# Designing a nanobody against RaiA

A phenylalanine near the C-terminus of the target offers a binder a large aromatic ring to enclose. The target is the ribosome-associated translation inhibitor RaiA from the Patescibacteria group, or possibly one domain of it, and the binder is a 124-residue nanobody. All structures and binding outcomes here are computed, not measured.

Target sequence: MRNLKIQGINMEVTPAIDQHFREKLNVLDKYIDQSDESVECNARVSKETGRAGDMFKAEVSLHTAGKNFGAVAENADMYVAIDDVKEAVERKIISYKDKKRSIFKRGASKAKDLLRGFKKF

Starting nanobody: QVQLVESGGGLVQPGGSLRLSCAASGFAAYLDAMAWFRQAPGKEREGVSWLSTDDGSTTYVDSVKDRFTISRHNANNTVYLQMNMLKPEDTAIYYCAARLEYYRSSKPIVSDYWGQGTQVTVSS

A model of the two together, with the target as the first chain:
Amino acid sequence: MRNLKIQGINMEVTPAIDQHFREKLNVLDKYIDQSDESVECNARVSKETGRAGDMFKAEVSLHTAGKNFGAVAENADMYVAIDDVKEAVERKIISYKDKKRSIFKRGASKAKDLLRGFKKF
Amino acid sequence: QVQLVESGGGLVQPGGSLRLSCAASGFAAYLDAMAWFRQAPGKEREGVSWLSTDDGSTTYVDSVKDRFTISRHNANNTVYLQMNMLKPEDTAIYYCAARLEYYRSSKPIVSDYWGQGTQVTVSS
Repeated sequence: MRNLKIQGINMEVTPAIDQHFREKLNVLDKYIDQSDESVECNARVSKETGRAGDMFKAEVSLHTAGKNFGAVAENADMYVAIDDVKEAVERKIISYKDKKRSIFKRGASKAKDLLRGFKKF
Repeated sequence: QVQLVESGGGLVQPGGSLRLSCAASGFAAYLDAMAWFRQAPGKEREGVSWLSTDDGSTTYVDSVKDRFTISRHNANNTVYLQMNMLKPEDTAIYYCAARLEYYRSSKPIVSDYWGQGTQVTVSS
């Protein structure tokens, strides 16, 4: 993954976390045009100490070919959060490529269909 | 955690224009969609416009098509609704909404977030 930056918020990015995140995000290289010099990937790991113990968050923002793909995952295990955030980003990339724009535009002939699922307060 | 703040509402004459803004804090790069809804007095809340943040695609309810434009600044999490050729039937409280899909404990979660609303009044 070119231009990958990994940051920690309220926690250390250990060499093991850094390596695991890089290895997982490198799997996404197959979706990226290798000649695209504008590619940027920002990854964050954070720890939230709570009442029921620690919760870890992994965040990814990938800019490629003028598009942004991002995801968030939370888990009691940091490495599982990293695995999940990579899977979430990958699914968004595949969905974009396979279904062209997204089901939001193609599958909705009426605003009612697009807005289904938004919940009132 | 996620906050949406609308602004730009007010009183305007028929045929006039307003621009609504919605600022999202806390999740800049991760929102999957942003939308505008409205609720007129005595009516149910209805969708107005939808924007997908991954490809920038937009959709509008028929009653506002060609009059309203949803847009987003790339550099920040601000979405706009430009409202032109306003009519008295556009009078409503306008709500910003956002959708975030994320994983919690290896389960996919969809969360919808709502602003507090901004009043738009179109009066002759």

Residues are numbered sequentially along each chain, without an antibody numbering scheme. In the starting model, the binder's F37, W50, A97, R99, D112 and W114 surround that phenylalanine, target F118. CDR3 pairs its backbone with the target strand at V72 and E74, while CDR1 reaches target E59 and K92. Each variant is compared with its parent, the best design up to that point.

## 1. Y103->S and D112->N

Binder Y103 makes backbone hydrogen bonds with target V72 and E74, packs against A73, D84 and A88, and hydrogen-bonds to R91. Binder D112 lies against target F118. The bottom line on this pair is that predicted binding is about the same, so the parent stays.

S103 keeps the backbone pairing and hydrogen-bonds to target D84, while N112 rests on target F121. Binder A33 and A35 also gain contact with F118. The preserved backbone bonds may explain why the ring can be spared.

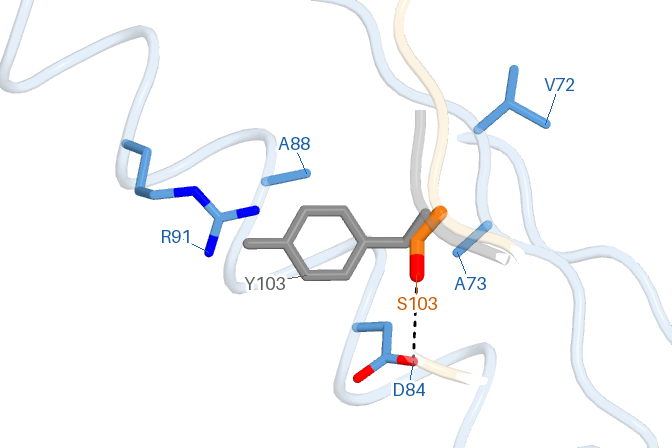
Y103->S near target V72, A73, D84, A88 and R91, with the old side chain gray, the new one orange and target residues blue. Each close-up shows one of several predicted models, with close polar atoms joined by dashes; the text goes by what most predictions agree on, which may be fewer bonds.

## 2. S105->G

Binder S105 pairs through its backbone with target E74. The modelled interaction is essentially unaffected by the mutation, and the parent is kept.

The G105 backbone bonds to target D84 instead. Binder Y103 and S106 lose hydrogen bonds to target R91 and D84, but binder Y30, A35 and Y95 gain contacts with target E59, F118 and F121, respectively. These changes may cancel.

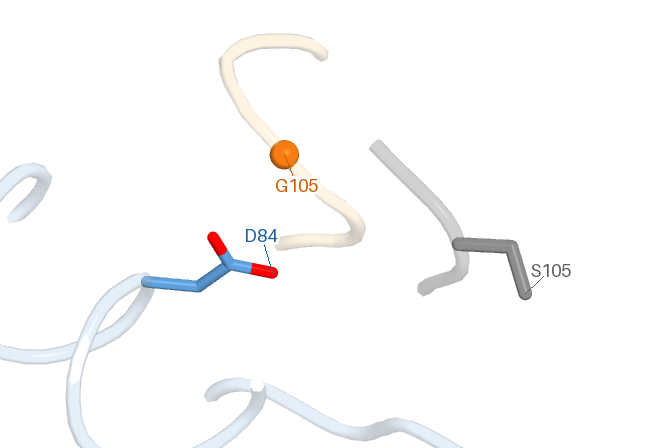
S105->G near target D84, with the old binder laid onto the new pose.

## 3. Y102->K and Y103->G

Binder Y102 rests on target V72, and Y103 pairs with the same strand while reaching target D84, A88 and R91. With both mutations installed, the nanobody is predicted to be a far inferior binder, and they are discarded.

No reliable binding geometry emerges. Lysine may cover valine poorly, and glycine may loosen the backbone that serine preserved in variant 1, but the two effects cannot be separated.

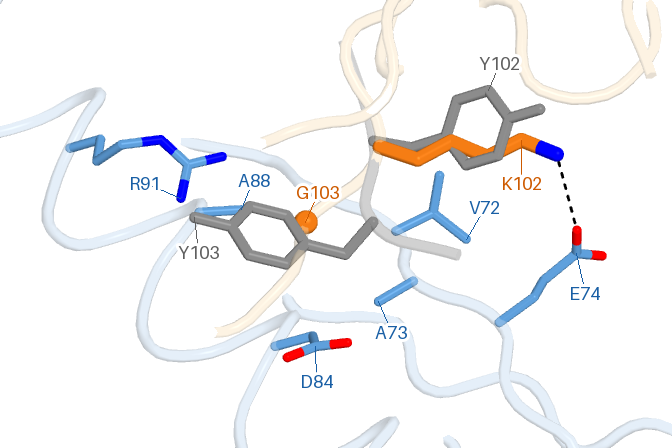
Y102->K and Y103->G, with target V72, A73, E74, D84, A88 and R91.

## 4. A29->R and R104->S

Binder A29 only grazes target S61, while binder R104 forms a salt bridge with target E74. The variant is predicted to bind better and becomes the parent.

S104 hydrogen-bonds to E74 and packs against it. R29 sits near target R44, a pairing of like charges that offers no obvious benefit. Binder F27 and A35 gain packing on target K57 and F118, so the advantage may be indirect, and neither mutation can be credited alone.

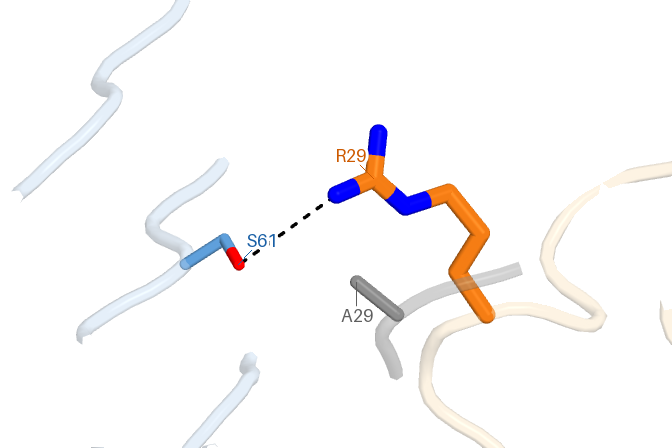
A29->R beside target S61.

## 5. S104->Y

Binder S104 touches target E74 through both packing and a hydrogen bond. The net result of the mutation is improved predicted binding, and Y104 is carried forward.

The ring lies against target M55 and E74, where a larger, less polar side chain may suit the methionine. CDR2 could also contribute: binder D54 gains backbone pairing with target N68 and packing on F69, and binder T59 reaches target L114, although binder D55 loses a salt bridge with target K99.

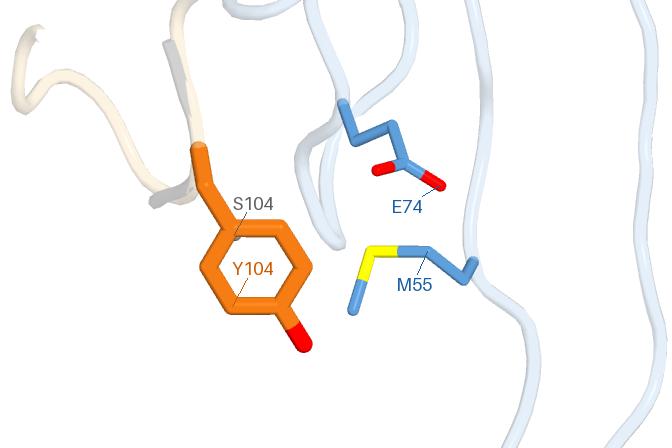
S104->Y beside target M55 and E74.

## 6. Y104->H and S106->L

Binder Y104 covers target M55 and E74. Binder S106 hydrogen-bonds to target N75 and D84, with a further backbone bond to D84. The predicted interaction suffers greatly, and the parent stands.

The model cannot place this variant with confidence. Leucine is bulkier than serine and has no hydroxyl, so it plausibly disrupts this polar spot, though the histidine may share the responsibility.

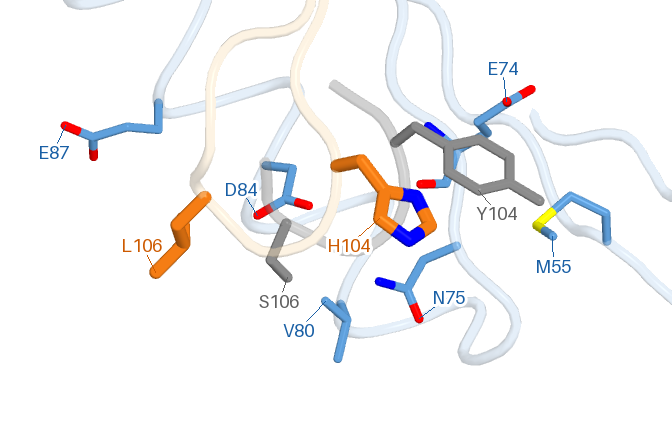
Y104->H and S106->L, with target M55, E74, N75, V80, D84 and E87.

## 7. S106->N

Here the serine that bonds to target N75 and D84 is changed alone. Carrying asparagine, the nanobody is expected to bind far less well, so S106 is retained.

N106 keeps only the backbone bond to D84. Binder L100 gains contact with target V72, but binder Y30 loses target A71, and binder D54 loses target F69 and Y96. Polarity alone appears insufficient. Since variant 2 loses the serine's bond to D84 without penalty, small size may matter as much as any one hydrogen bond.

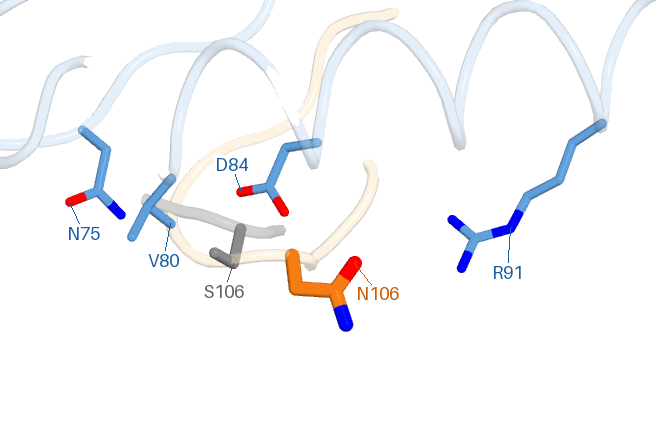
S106->N among target N75, V80, D84 and R91.

## 8. R99->A

Binder R99 packs against target F118 and hydrogen-bonds to the backbone of G117. The alanine variant falls far below the parent in predicted binding and is set aside.

The nanobody shifts on the target, leaving A99 against target L114 and L115. Binder T59 loses target A111 and L114, and binder W114 loses target K119. The long side chain probably helps hold F118 in position, which a methyl group cannot do.

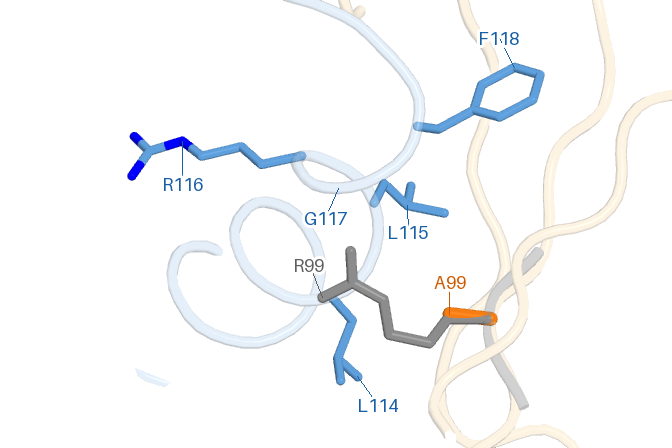
R99->A beside target L114, L115, R116, G117 and F118.

## 9. R99->K

The same binder arginine, which touches target G117 and F118, now becomes lysine. On balance, predicted binding is unaffected, and the parent keeps R99.

Binder K99 still packs on F118, although the bond to G117 disappears, as does the contact between binder W114 and target K119. Taken with variant 8, this suggests that length, and perhaps positive charge, matters more than the hydrogen bond.

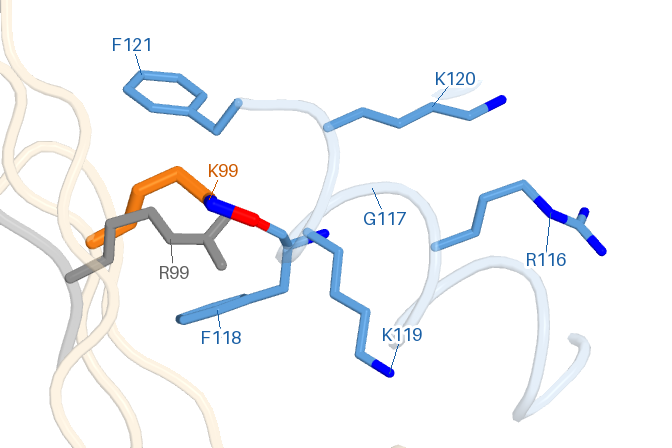
R99->K beside the target stretch from R116 to F121.

## 10. D55->M and P108->E

Binder D55 packs against target K67 and Y96, while binder P108 makes only glancing contact with target R91. The computed interaction suffers, and neither mutation is kept.

M55 lies on target Y96 and K99, and E108 forms a salt bridge with R91. However, binder D54 loses its backbone pairing with target N68 and its packing on F69 and Y96. That loss may outweigh the salt bridge, but neither mutation is isolated.

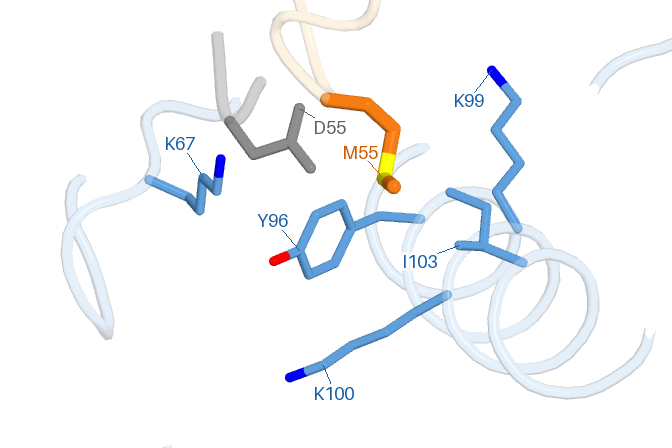
D55->M near target K67, Y96, K99, K100 and I103.

## 11. F27->D and R29->Q

Binder F27 rests against target K57, and binder R29 sits close to the similarly charged target R44. With these mutations in place, the nanobody is modelled as a roughly equivalent binder, so the parent remains.

D27 forms a salt bridge with K57 but also approaches the acidic target residues E59 and E74. Q29 just brushes E59, and binder D54 loses target N68 and F69. On this surface of mixed charge, gains and losses probably offset each other.

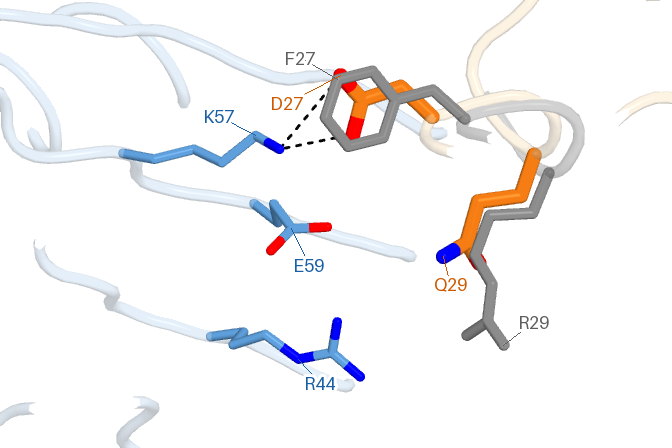
F27->D and R29->Q, with target R44, K57 and E59.

## 12. Y104->L

Binder Y104 lies across target M55 and E74. The leucine variant is predicted to be about level with the parent, which keeps its tyrosine.

L104 makes only marginal contact with E74 and no longer packs on M55. The ring is therefore apparently dispensable, and direct packing does not fully explain the gain in variant 5.

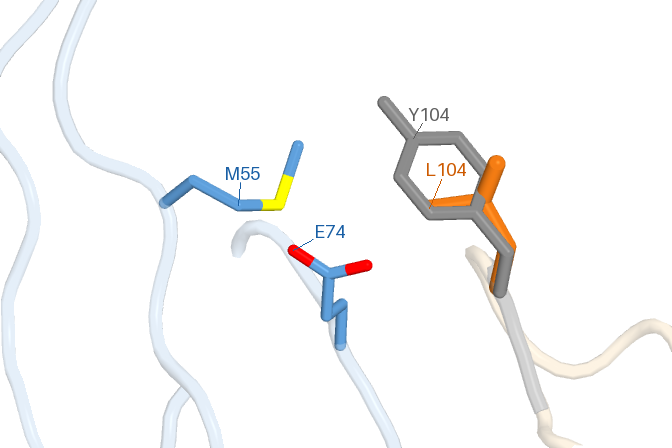
Y104->L beside target M55 and E74.

## 13. P108->R

Binder P108 sits at the fringe of the interface, scarcely reaching target R91. The outcome is improved predicted binding, and this variant becomes the parent.

R108 packs against R91 despite their like charges, while binder T59 loses contact with target L114. Arginines can stack their flat guanidinium groups, and replacing proline may relax the loop. Either could help, but the contacts do not settle the cause.

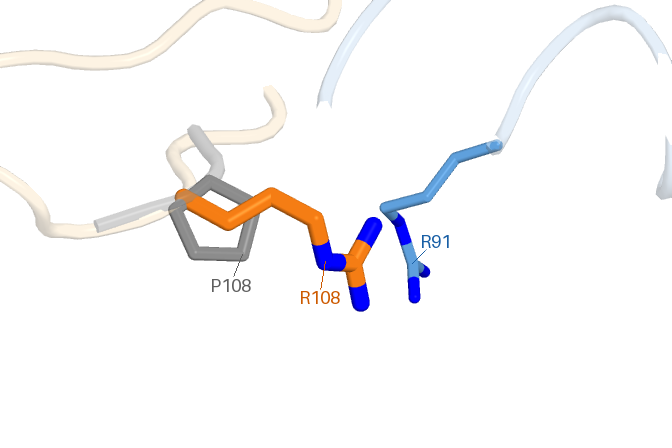
P108->R beside target R91.

## 14. T53->S

Binder T53 lies just within reach of target N68. The predicted interaction is essentially unchanged, and T53 stays.

S53 touches N68 just as lightly, and binder E101 gains a backbone hydrogen bond to target K92. The lost methyl group probably contributes little at this peripheral position.

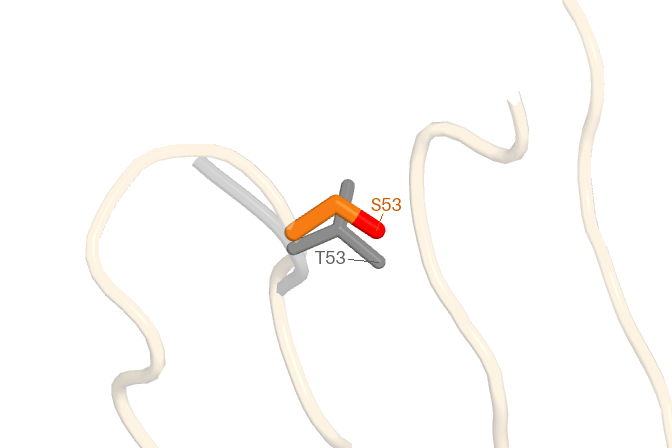
T53->S, with no target residue close enough to be drawn.

## 15. Y30->F and D32->P

Binder Y30 hydrogen-bonds to target E59, packs on E59, G70, A71 and V72, and makes a backbone bond to K92. Binder D32 forms a salt bridge with that same lysine. With both replaced, the nanobody is predicted to be a far poorer binder, and the parent is kept.

No dependable complex is obtained. Phenylalanine lacks the hydroxyl, while proline removes the charge and constrains the backbone. Either change, or both, could unseat CDR1.

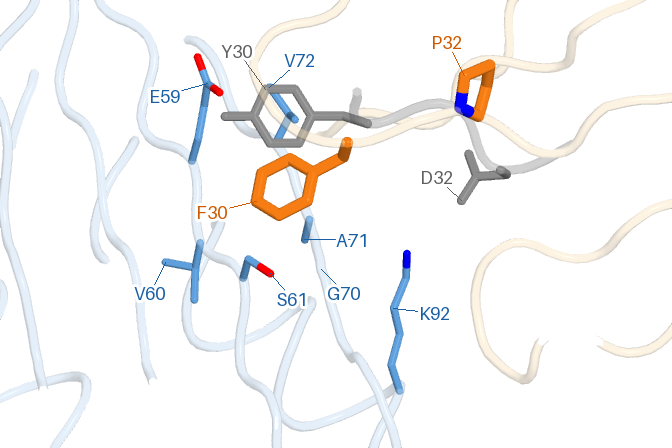
Y30->F and D32->P, with target E59, V60, S61, G70, A71, V72 and K92.

## The resulting design

The best design is variant 13, which differs from the start by A29->R, R104->Y and P108->R. It is predicted to bind far better than the starting nanobody, with moderate confidence in the modelled interface.

Final nanobody: QVQLVESGGGLVQPGGSLRLSCAASGFARYLDAMAWFRQAPGKEREGVSWLSTDDGSTTYVDSVKDRFTISRHNANNTVYLQMNMLKPEDTAIYYCAARLEYYYSSKRIVSDYWGQGTQVTVSS

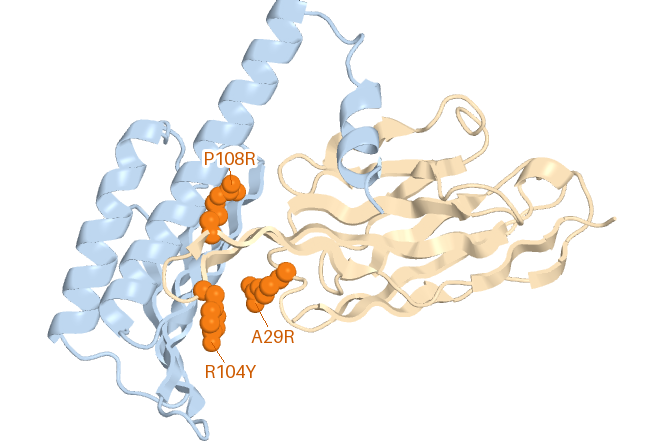
The final complex, with the target pale blue, the binder pale orange and side chains that differ from the start as orange spheres.

## What this target wants from a binder

The predictions favor enclosing target F118 with nonpolar surface, supplied here by binder A35, F37, W50 and A97, together with a long arginine or lysine at binder position 99. Along the target strand at V72 and E74, they favor backbone pairing from CDR3. Binder position 103 can accept serine, position 104 does well with tyrosine or leucine, and position 106 prefers a small serine beside target N75 and D84.

The models also favor binder R108 against target R91 and retaining binder Y30 and D32 opposite target E59 and K92, although those two are tested only together. They disfavor shortening binder position 99 to alanine, enlarging position 106, and replacing Y102 and Y103 together with lysine and glycine. Charge matching alone is a poor guide here, since neither variant that introduces a salt bridge at a mutated position improves predicted binding.